Designing a minibinder for MraZ

The binder covers a patch of strands, loops and a short helical stretch on MraZ, a transcriptional regulator from Bacteroidales. This surface mixes charged and polar side chains with exposed nonpolar ones. All structures here are computed, so every binding effect is a prediction rather than a measurement.

Target sequence: MLQFLGNIEAKTDAKGRIFIPAIFRKRLQSEGEEFLVLRKDIFQDCLVLYPGSVWEKEIEQLRTRLNKWNKEQQQLFRQFLLDAERLEMDASGRILLPKRYLQIAGIQSDVRFLGVDETIEIWAKEKLETPLVDPAEFSQKMQGLME

Starting binder, 93 residues: NVLEEVKIFLFNYSQVMDAASFVKDEVAKKEIEKEARKAMKELAKEKEKAKKGIGEKAIKKKVKKLDKKVNKIAKKAQKAFDEDLAEEKKAKQ

Co-folded model of the target and the binder:
Amino acid sequence: MLQFLGNIEAKTDAKGRIFIPAIFRKRLQSEGEEFLVLRKDIFQDCLVLYPGSVWEKEIEQLRTRLNKWNKEQQQLFRQFLLDAERLEMDASGRILLPKRYLQIAGIQSDVRFLGVDETIEIWAKEKLETPLVDPAEFSQKMQGLME
Amino acid sequence: NVLEEVKIFLFNYSQVMDAASFVKDEVAKKEIEKEARKAMKELAKEKEKAKKGIGEKAIKKKVKKLDKKVNKIAKKAQKAFDEDLAEEKKAKQ
Repeated sequence: MLQFLGNIEAKTDAKGRIFIPAIFRKRLQSEGEEFLVLRKDIFQDCLVLYPGSVWEKEIEQLRTRLNKWNKEQQQLFRQFLLDAERLEMDASGRILLPKRYLQIAGIQSDVRFLGVDETIEIWAKEKLETPLVDPAEFSQKMQGLME
Repeated sequence: NVLEEVKIFLFNYSQVMDAASFVKDEVAKKEIEKEARKAMKELAKEKEKAKKGIGEKAIKKKVKKLDKKVNKIAKKAQKAFDEDLAEEKKAKQ
């Protein structure tokens, strides 16, 4: 079962290559994942790496929610796919982050890999230096969700 | 920037050291760690030269060679992961 947990520093080289953290790489290999899909997150200011099997599940879930006869929904589906790119980890454990994704995510060199359940997120390091949720409000907001 | 490139490669070798910590084969682990430490020592010398602005062209050439060496060592770590996984599957059967 794919589950990723961690907040791990990494750096891109001048070409945009980056090592996926070893703990995540070992998990991917042990689960037999052969490829990844890279996409800019719809809501968060980060990139998302989907293991191939997770991506296939996400696409199937999205497909079942769409009406084939609805033009606007079909255009959303195509746009979702157009914004995604297939990647393969090389023999050294690196992926190449395309320049357009580095630019969209504001990544120059320093990143953080964040394990988020079945996916891995890539954030420009400085974007996680400020809490995503105000610490003073976090426990109250979490309590509200659980009620 | 040559200094920033050297810092990136030093970080990359530390990632190889972290990867080695997950290798169960002690012989492979020690070999990977030894090669990574050696490269890190060389890069530490280049880092000091880069801070002083000395020999920038030579530093770039050395860094390019070490990038190829990082890739080779990282491939050894990936192979060791594959071998660990094969042994785990065999033990479960």

The binder's first helix lies along target Glu9 to Asp13 and reaches Phe19, Ala22, Ile23 and Lys26. Its third helix runs from target Arg94 and the neighbouring loop to Gln29 and Ser30. Each trial makes swaps in the incumbent, the best binder so far.

True or false: p.Phe11Ile + p.Phe22Leu + p.Asn71Trp strengthens binding. False; predicted binding gets weaker. In the incumbent, Phe11 rests on target Glu9, Ala10 and Lys11, Phe22 covers target Ala22 and Ile23, and Asn71 hydrogen-bonds to target Ser92 and Arg94. The variant cannot be placed reliably, and no single swap can be blamed.

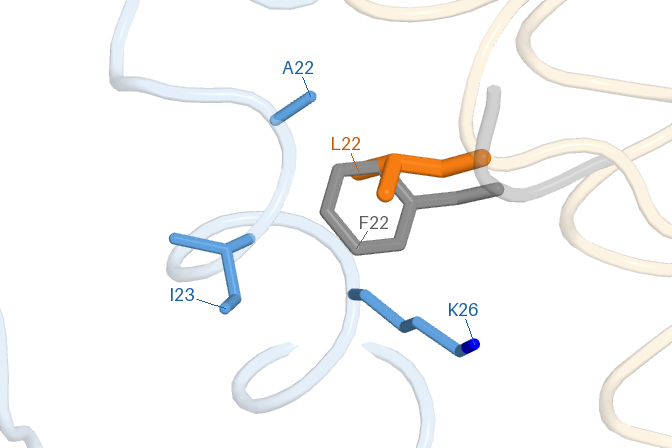
The p.Phe22Leu swap beside target Ala22, Ile23 and Lys26, with the old side chain gray, the new one orange and target residues blue. The close-ups each come from a single predicted structure, whose polar contacts are dashed; the description keeps to bonds found in a majority of the models.

Might p.Lys7Glu + p.Phe9Ala + p.Asn71Asp be expected to bind more poorly? No; better binding is predicted, and all three swaps enter the incumbent. Binder positions 7 and 9 make no lasting target contact before or after. Position 71 trades its hydrogen bond to target Arg94 for a salt bridge, a plausible source of the gain, though this trial does not isolate it. Binder Gln15 also settles against target Phe19.

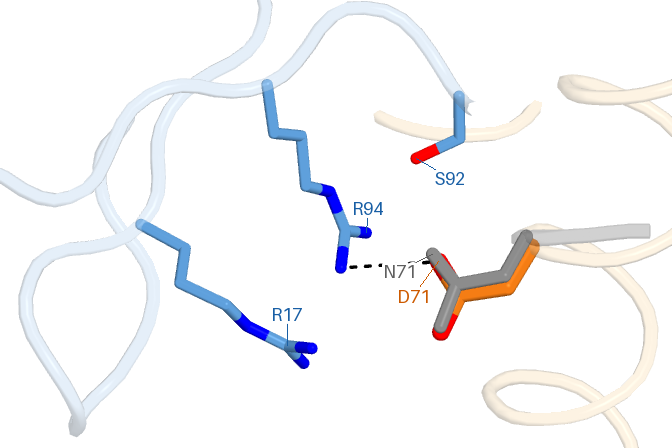
The p.Asn71Asp swap near target Arg17, Ser92 and Arg94.

Rate p.Phe11Leu: helps, hurts, or neutral? It hurts predicted binding badly. Leucine still meets target Ala10 and Lys11 but loses Glu9, and binder Gln78 loses its hydrogen bond to target Arg25. A broad, flat ring probably covers this strand better than a branched chain.

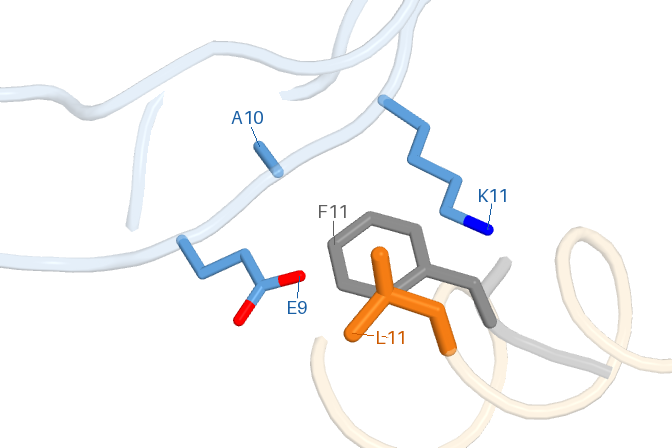
The p.Phe11Leu swap against target Glu9, Ala10 and Lys11.

Is binding preserved in the p.Phe11Arg variant? No, it is predicted to fall sharply, with no dependable bound arrangement. Arginine could in principle pair with target Glu9, but a flexible, charged chain seems a poor substitute for the ring.

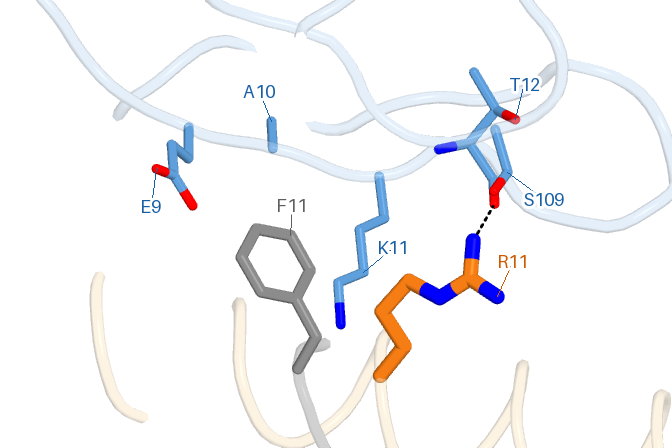
The p.Phe11Arg swap with target Glu9 to Thr12 and Ser109.

Does p.Ile8Leu do anything to binding at all? Yes, it strengthens predicted binding and joins the incumbent. On the first helix, isoleucine touches only target Asp13, whereas leucine also reaches Lys11. Moving the branch point outward may let the side chain lie along the lysine's hydrocarbon stem. Binder Asp82 also gains a hydrogen bond to target Gln29.

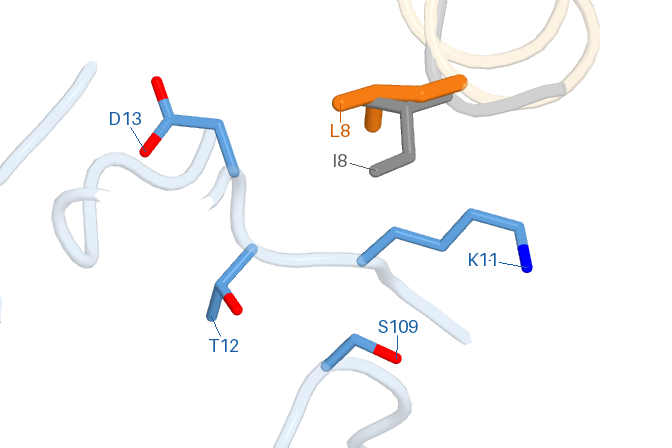
The p.Ile8Leu swap beside target Lys11, Thr12 and Asp13.

True or false: p.Asp18Val + p.Phe22Met + p.Ala74Gln strengthens binding. False; computed binding is much weaker, and the variant's placement is uncertain. In the incumbent, Asp18 grazes target Ala22, Phe22 covers target Ala22 and Ile23, and Ala74 sits against target Phe19 and Ser92. Glutamine may crowd that last spot, but the effects cannot be separated.

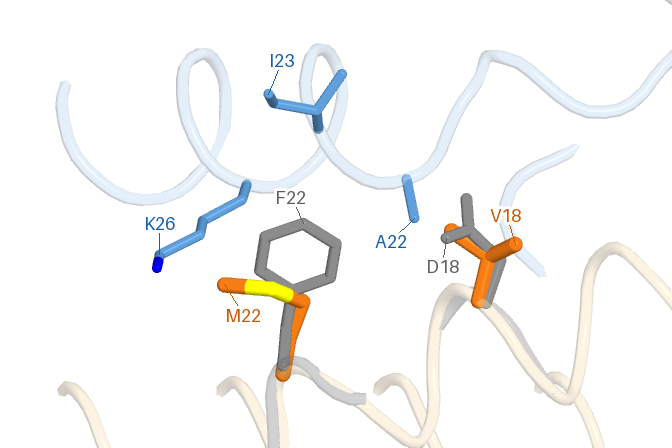
The p.Phe22Met + p.Asp18Val swaps, overlaid on the incumbent's pose, near target Ala22, Ile23 and Lys26.

Might p.Phe11Glu + p.Lys75Ser + p.Asp82His bind more poorly? Yes, far poorer binding is expected. The swaps replace the ring on the target strand, a lysine lying against target Ala91 and Ser92, and a hydrogen-bond partner of target Gln29. No trustworthy complex shows what the replacements do.

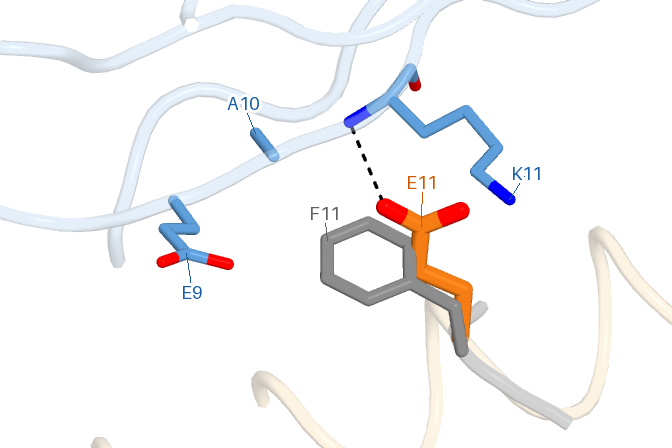
The p.Phe11Glu swap near target Glu9, Ala10 and Lys11.

Rate p.Asp18His: helps, hurts, or neutral? It hurts predicted binding severely. Both residues only brush target Ala22. Elsewhere, binder Gln15 leaves target Phe19 while binder Asp67 gains a salt bridge to target Arg94. These shifts do not explain so large a drop.

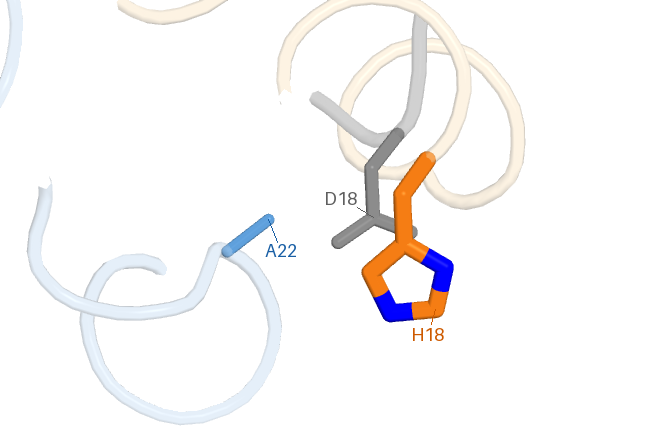
The p.Asp18His swap beside target Ala22.

Is binding preserved with p.Phe11Asp + p.Gln15Ser + p.Asp67Val? No, modelled binding is greatly reduced, and the new contacts are uncertain. Binder Asp67 only skims target Arg17 and Arg94, so losing the ring at position 11 or the reach of Gln15 toward target Phe19 may matter more, though neither is isolated here.

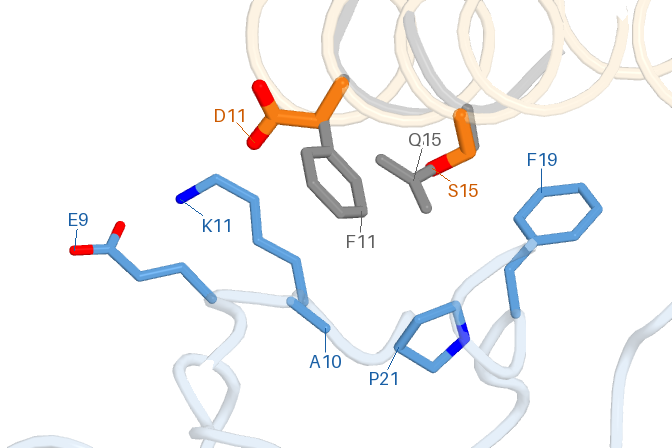
The p.Phe11Asp + p.Gln15Ser swaps, overlaid on the incumbent's pose, near target Glu9 to Lys11, Phe19 and Pro21.

Does p.Asp18Val + p.Gln78Thr + p.Asp82Ser do anything to binding? Yes, it greatly weakens predicted binding. Binder Gln78 and Asp82 hydrogen-bond to target Arg25 and Gln29 respectively. Shorter side chains may fail to span those gaps, but no reliable structure confirms this, and the valine may contribute too.

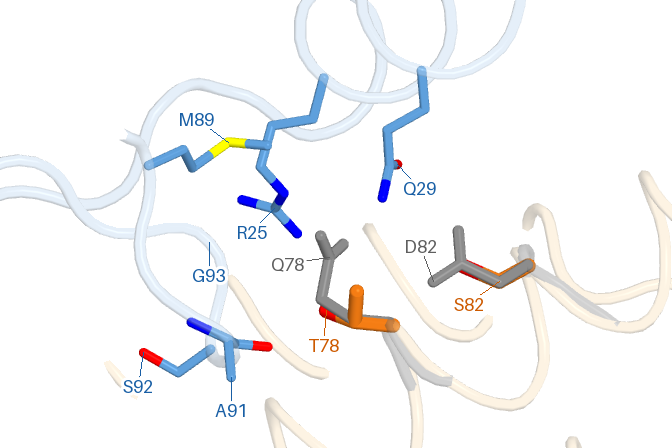
The p.Gln78Thr + p.Asp82Ser swaps, overlaid on the incumbent's pose, near target Arg25, Gln29 and Ala91.

True or false: p.Ala19Tyr strengthens binding. True, predicted binding improves, and the swap is carried forward. This first-helix alanine scarcely reaches target Ala22 and Arg25. Tyrosine nestles among target Phe19, Ala22, Arg25 and Gly93 and hydrogen-bonds to the backbone of Ile20 and Gly93. Its ring appears to fill vacant space while its hydroxyl anchors the tip.

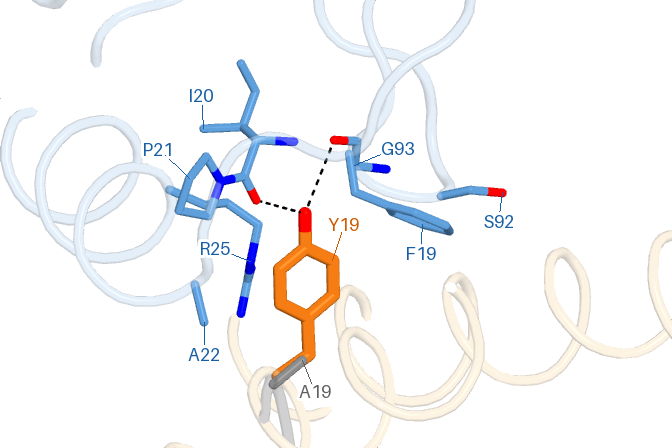
The p.Ala19Tyr swap among target Phe19, Ile20, Ala22, Arg25 and Gly93.

Might p.Tyr19Met bind more poorly? Yes, poorer binding is expected. Methionine keeps contact with target Phe19 and Arg25 but gives up Ala22, Gly93 and both backbone hydrogen bonds. Nonpolar bulk apparently does only part of the job.

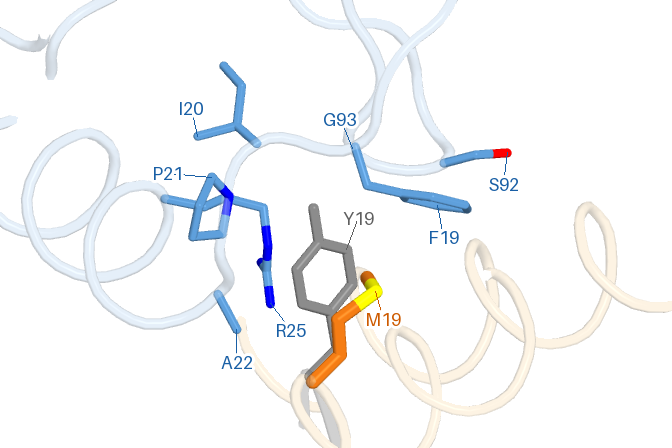
The p.Tyr19Met swap among target Phe19, Ile20, Ala22, Arg25 and Gly93.

Rate p.Asp71Tyr: helps, hurts, or neutral? It is predicted to be about neutral, so aspartate stays. The salt bridge to target Arg94 and the backbone hydrogen bond with Ser92 disappear. Tyrosine instead leans on target Phe19 and Arg94 and hydrogen-bonds to the arginine, which may repay the loss.

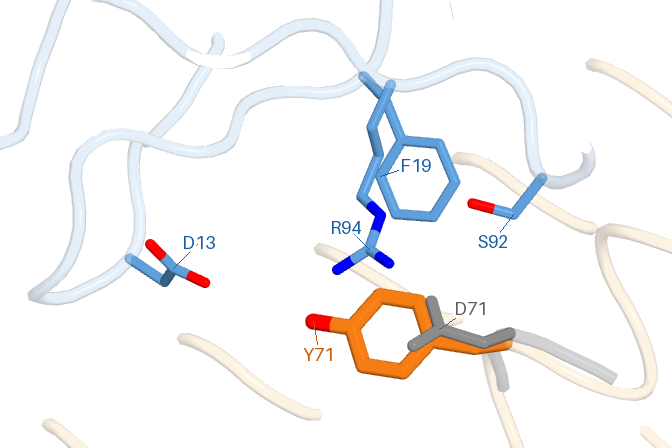
The p.Asp71Tyr swap beside target Phe19, Ser92 and Arg94.

Is binding preserved with p.Leu8Phe + p.Phe11Val + p.Phe81Trp? No, a large reduction is predicted. Binder Phe8 adds contact with target Ser109, and Trp81 with target Arg25, but Val11 loses target Ala10 and keeps only Lys11. That fits a need for the ring at position 11, without clearing the other swaps.

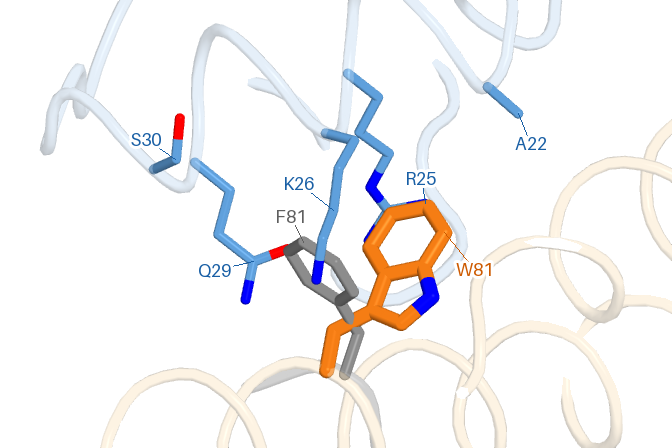
The p.Phe81Trp swap near target Arg25, Lys26 and Gln29.

Does p.Val70Trp affect binding at all? Yes, computed binding weakens drastically, and no convincing complex emerges. This third-helix valine makes only glancing contact with target Arg94. Tryptophan may simply be too large for the space.

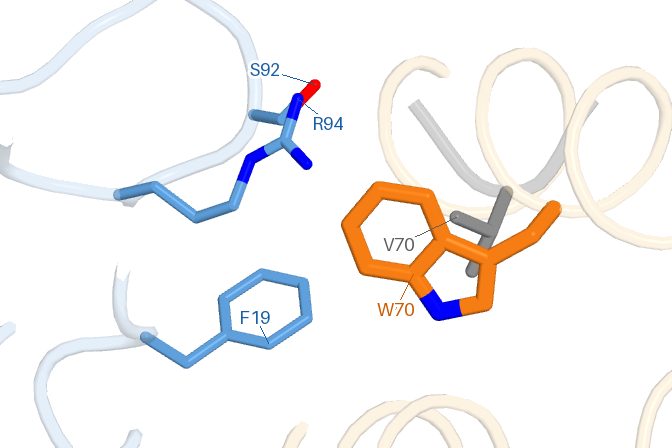
The p.Val70Trp swap near target Phe19, Ser92 and Arg94.

True or false: p.Phe11Ile + p.Val70Ser + p.Phe81Tyr strengthens binding. False; predicted binding is far weaker, with no reliable placement. The variant loses the ring on target Ala10 and Lys11, puts a polar group near Arg94, and adds a hydroxyl to the ring that meets target Lys26 and Gln29. Any of these could contribute.

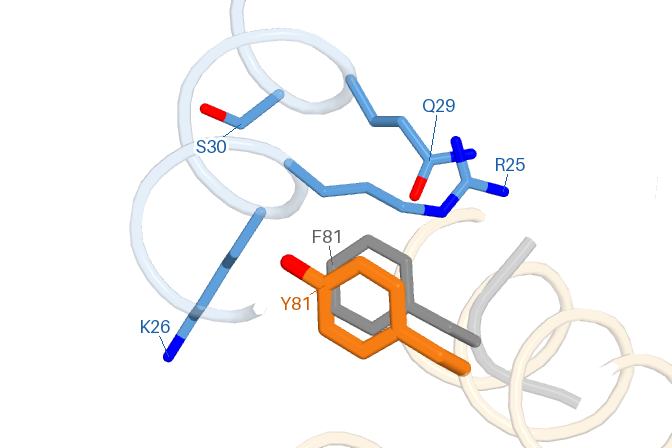
The p.Phe81Tyr swap near target Arg25, Lys26, Gln29 and Ser30.

Might p.Leu8Gln bind more poorly? Yes, weaker binding is expected. Glutamine still touches target Lys11 and Asp13, and binder Gln78 and Asp82 even gain hydrogen bonds. The contacts do not explain the decline, though partly burying a polar amide may carry a cost.

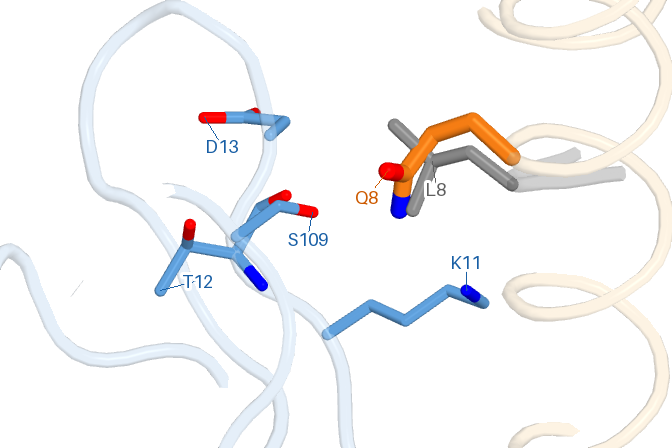
The p.Leu8Gln swap beside target Lys11, Thr12 and Asp13.

Rate p.Phe22Glu: helps, hurts, or neutral? It is roughly neutral for predicted binding, and the incumbent stands. Phenylalanine covers target Ala22, Ile23 and Lys26. Glutamate keeps only Lys26 but forms a salt bridge with it, so charge pairing seems to offset the lost nonpolar contact.

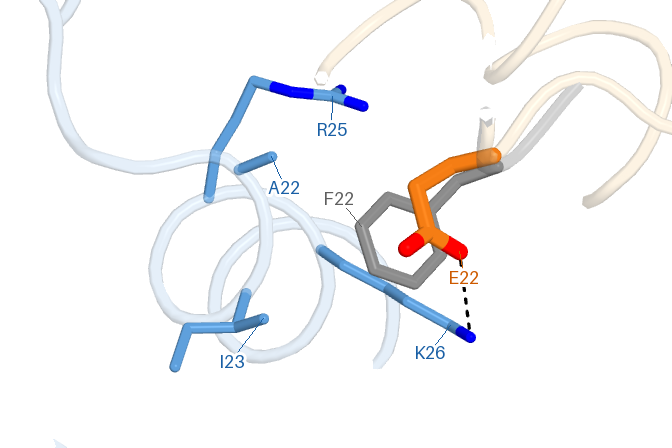
The p.Phe22Glu swap beside target Ala22, Ile23 and Lys26.

The best design in the series carries p.Lys7Glu + p.Ile8Leu + p.Phe9Ala + p.Ala19Tyr + p.Asn71Asp. It is predicted to bind far better than the start, with a confidently modelled interface.

Final binder: NVLEEVELALFNYSQVMDYASFVKDEVAKKEIEKEARKAMKELAKEKEKAKKGIGEKAIKKKVKKLDKKVDKIAKKAQKAFDEDLAEEKKAKQ

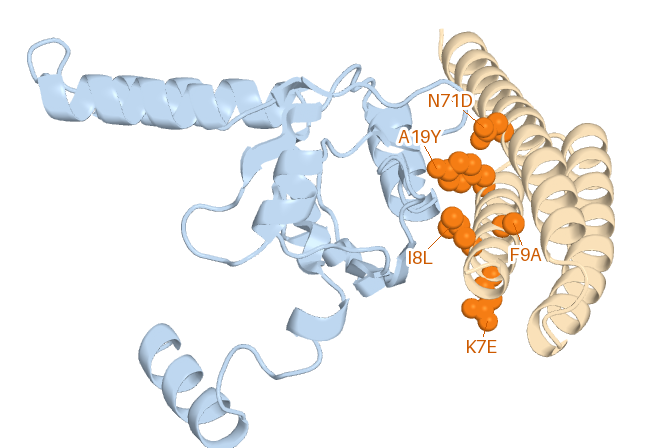
The final complex, with the target pale blue, the binder pale orange and side chains that differ from the start as orange spheres.

On the binder's first helix, the predictions favor leucine at position 8 against target Lys11 and Asp13, phenylalanine at 11 over target Ala10 and Lys11, and tyrosine at 19, bonded to the target backbone at Ile20 and Gly93. Binder Asn12 and Gln15 help cover target Phe19. Position 22 accepts either phenylalanine or a glutamate paired with target Lys26.

On the third helix, they favor a partner for target Arg94 at position 71, where aspartate and tyrosine serve about equally. Binder Ala74, Lys75 and Gln78 meet the target loop at Ala91 and Ser92, while binder Phe81 and Leu85 meet the target helix, though none is tested alone. The predictions argue against replacing binder Phe11, and against glutamine at 8, histidine at 18, alanine or methionine at 19, and tryptophan at 70.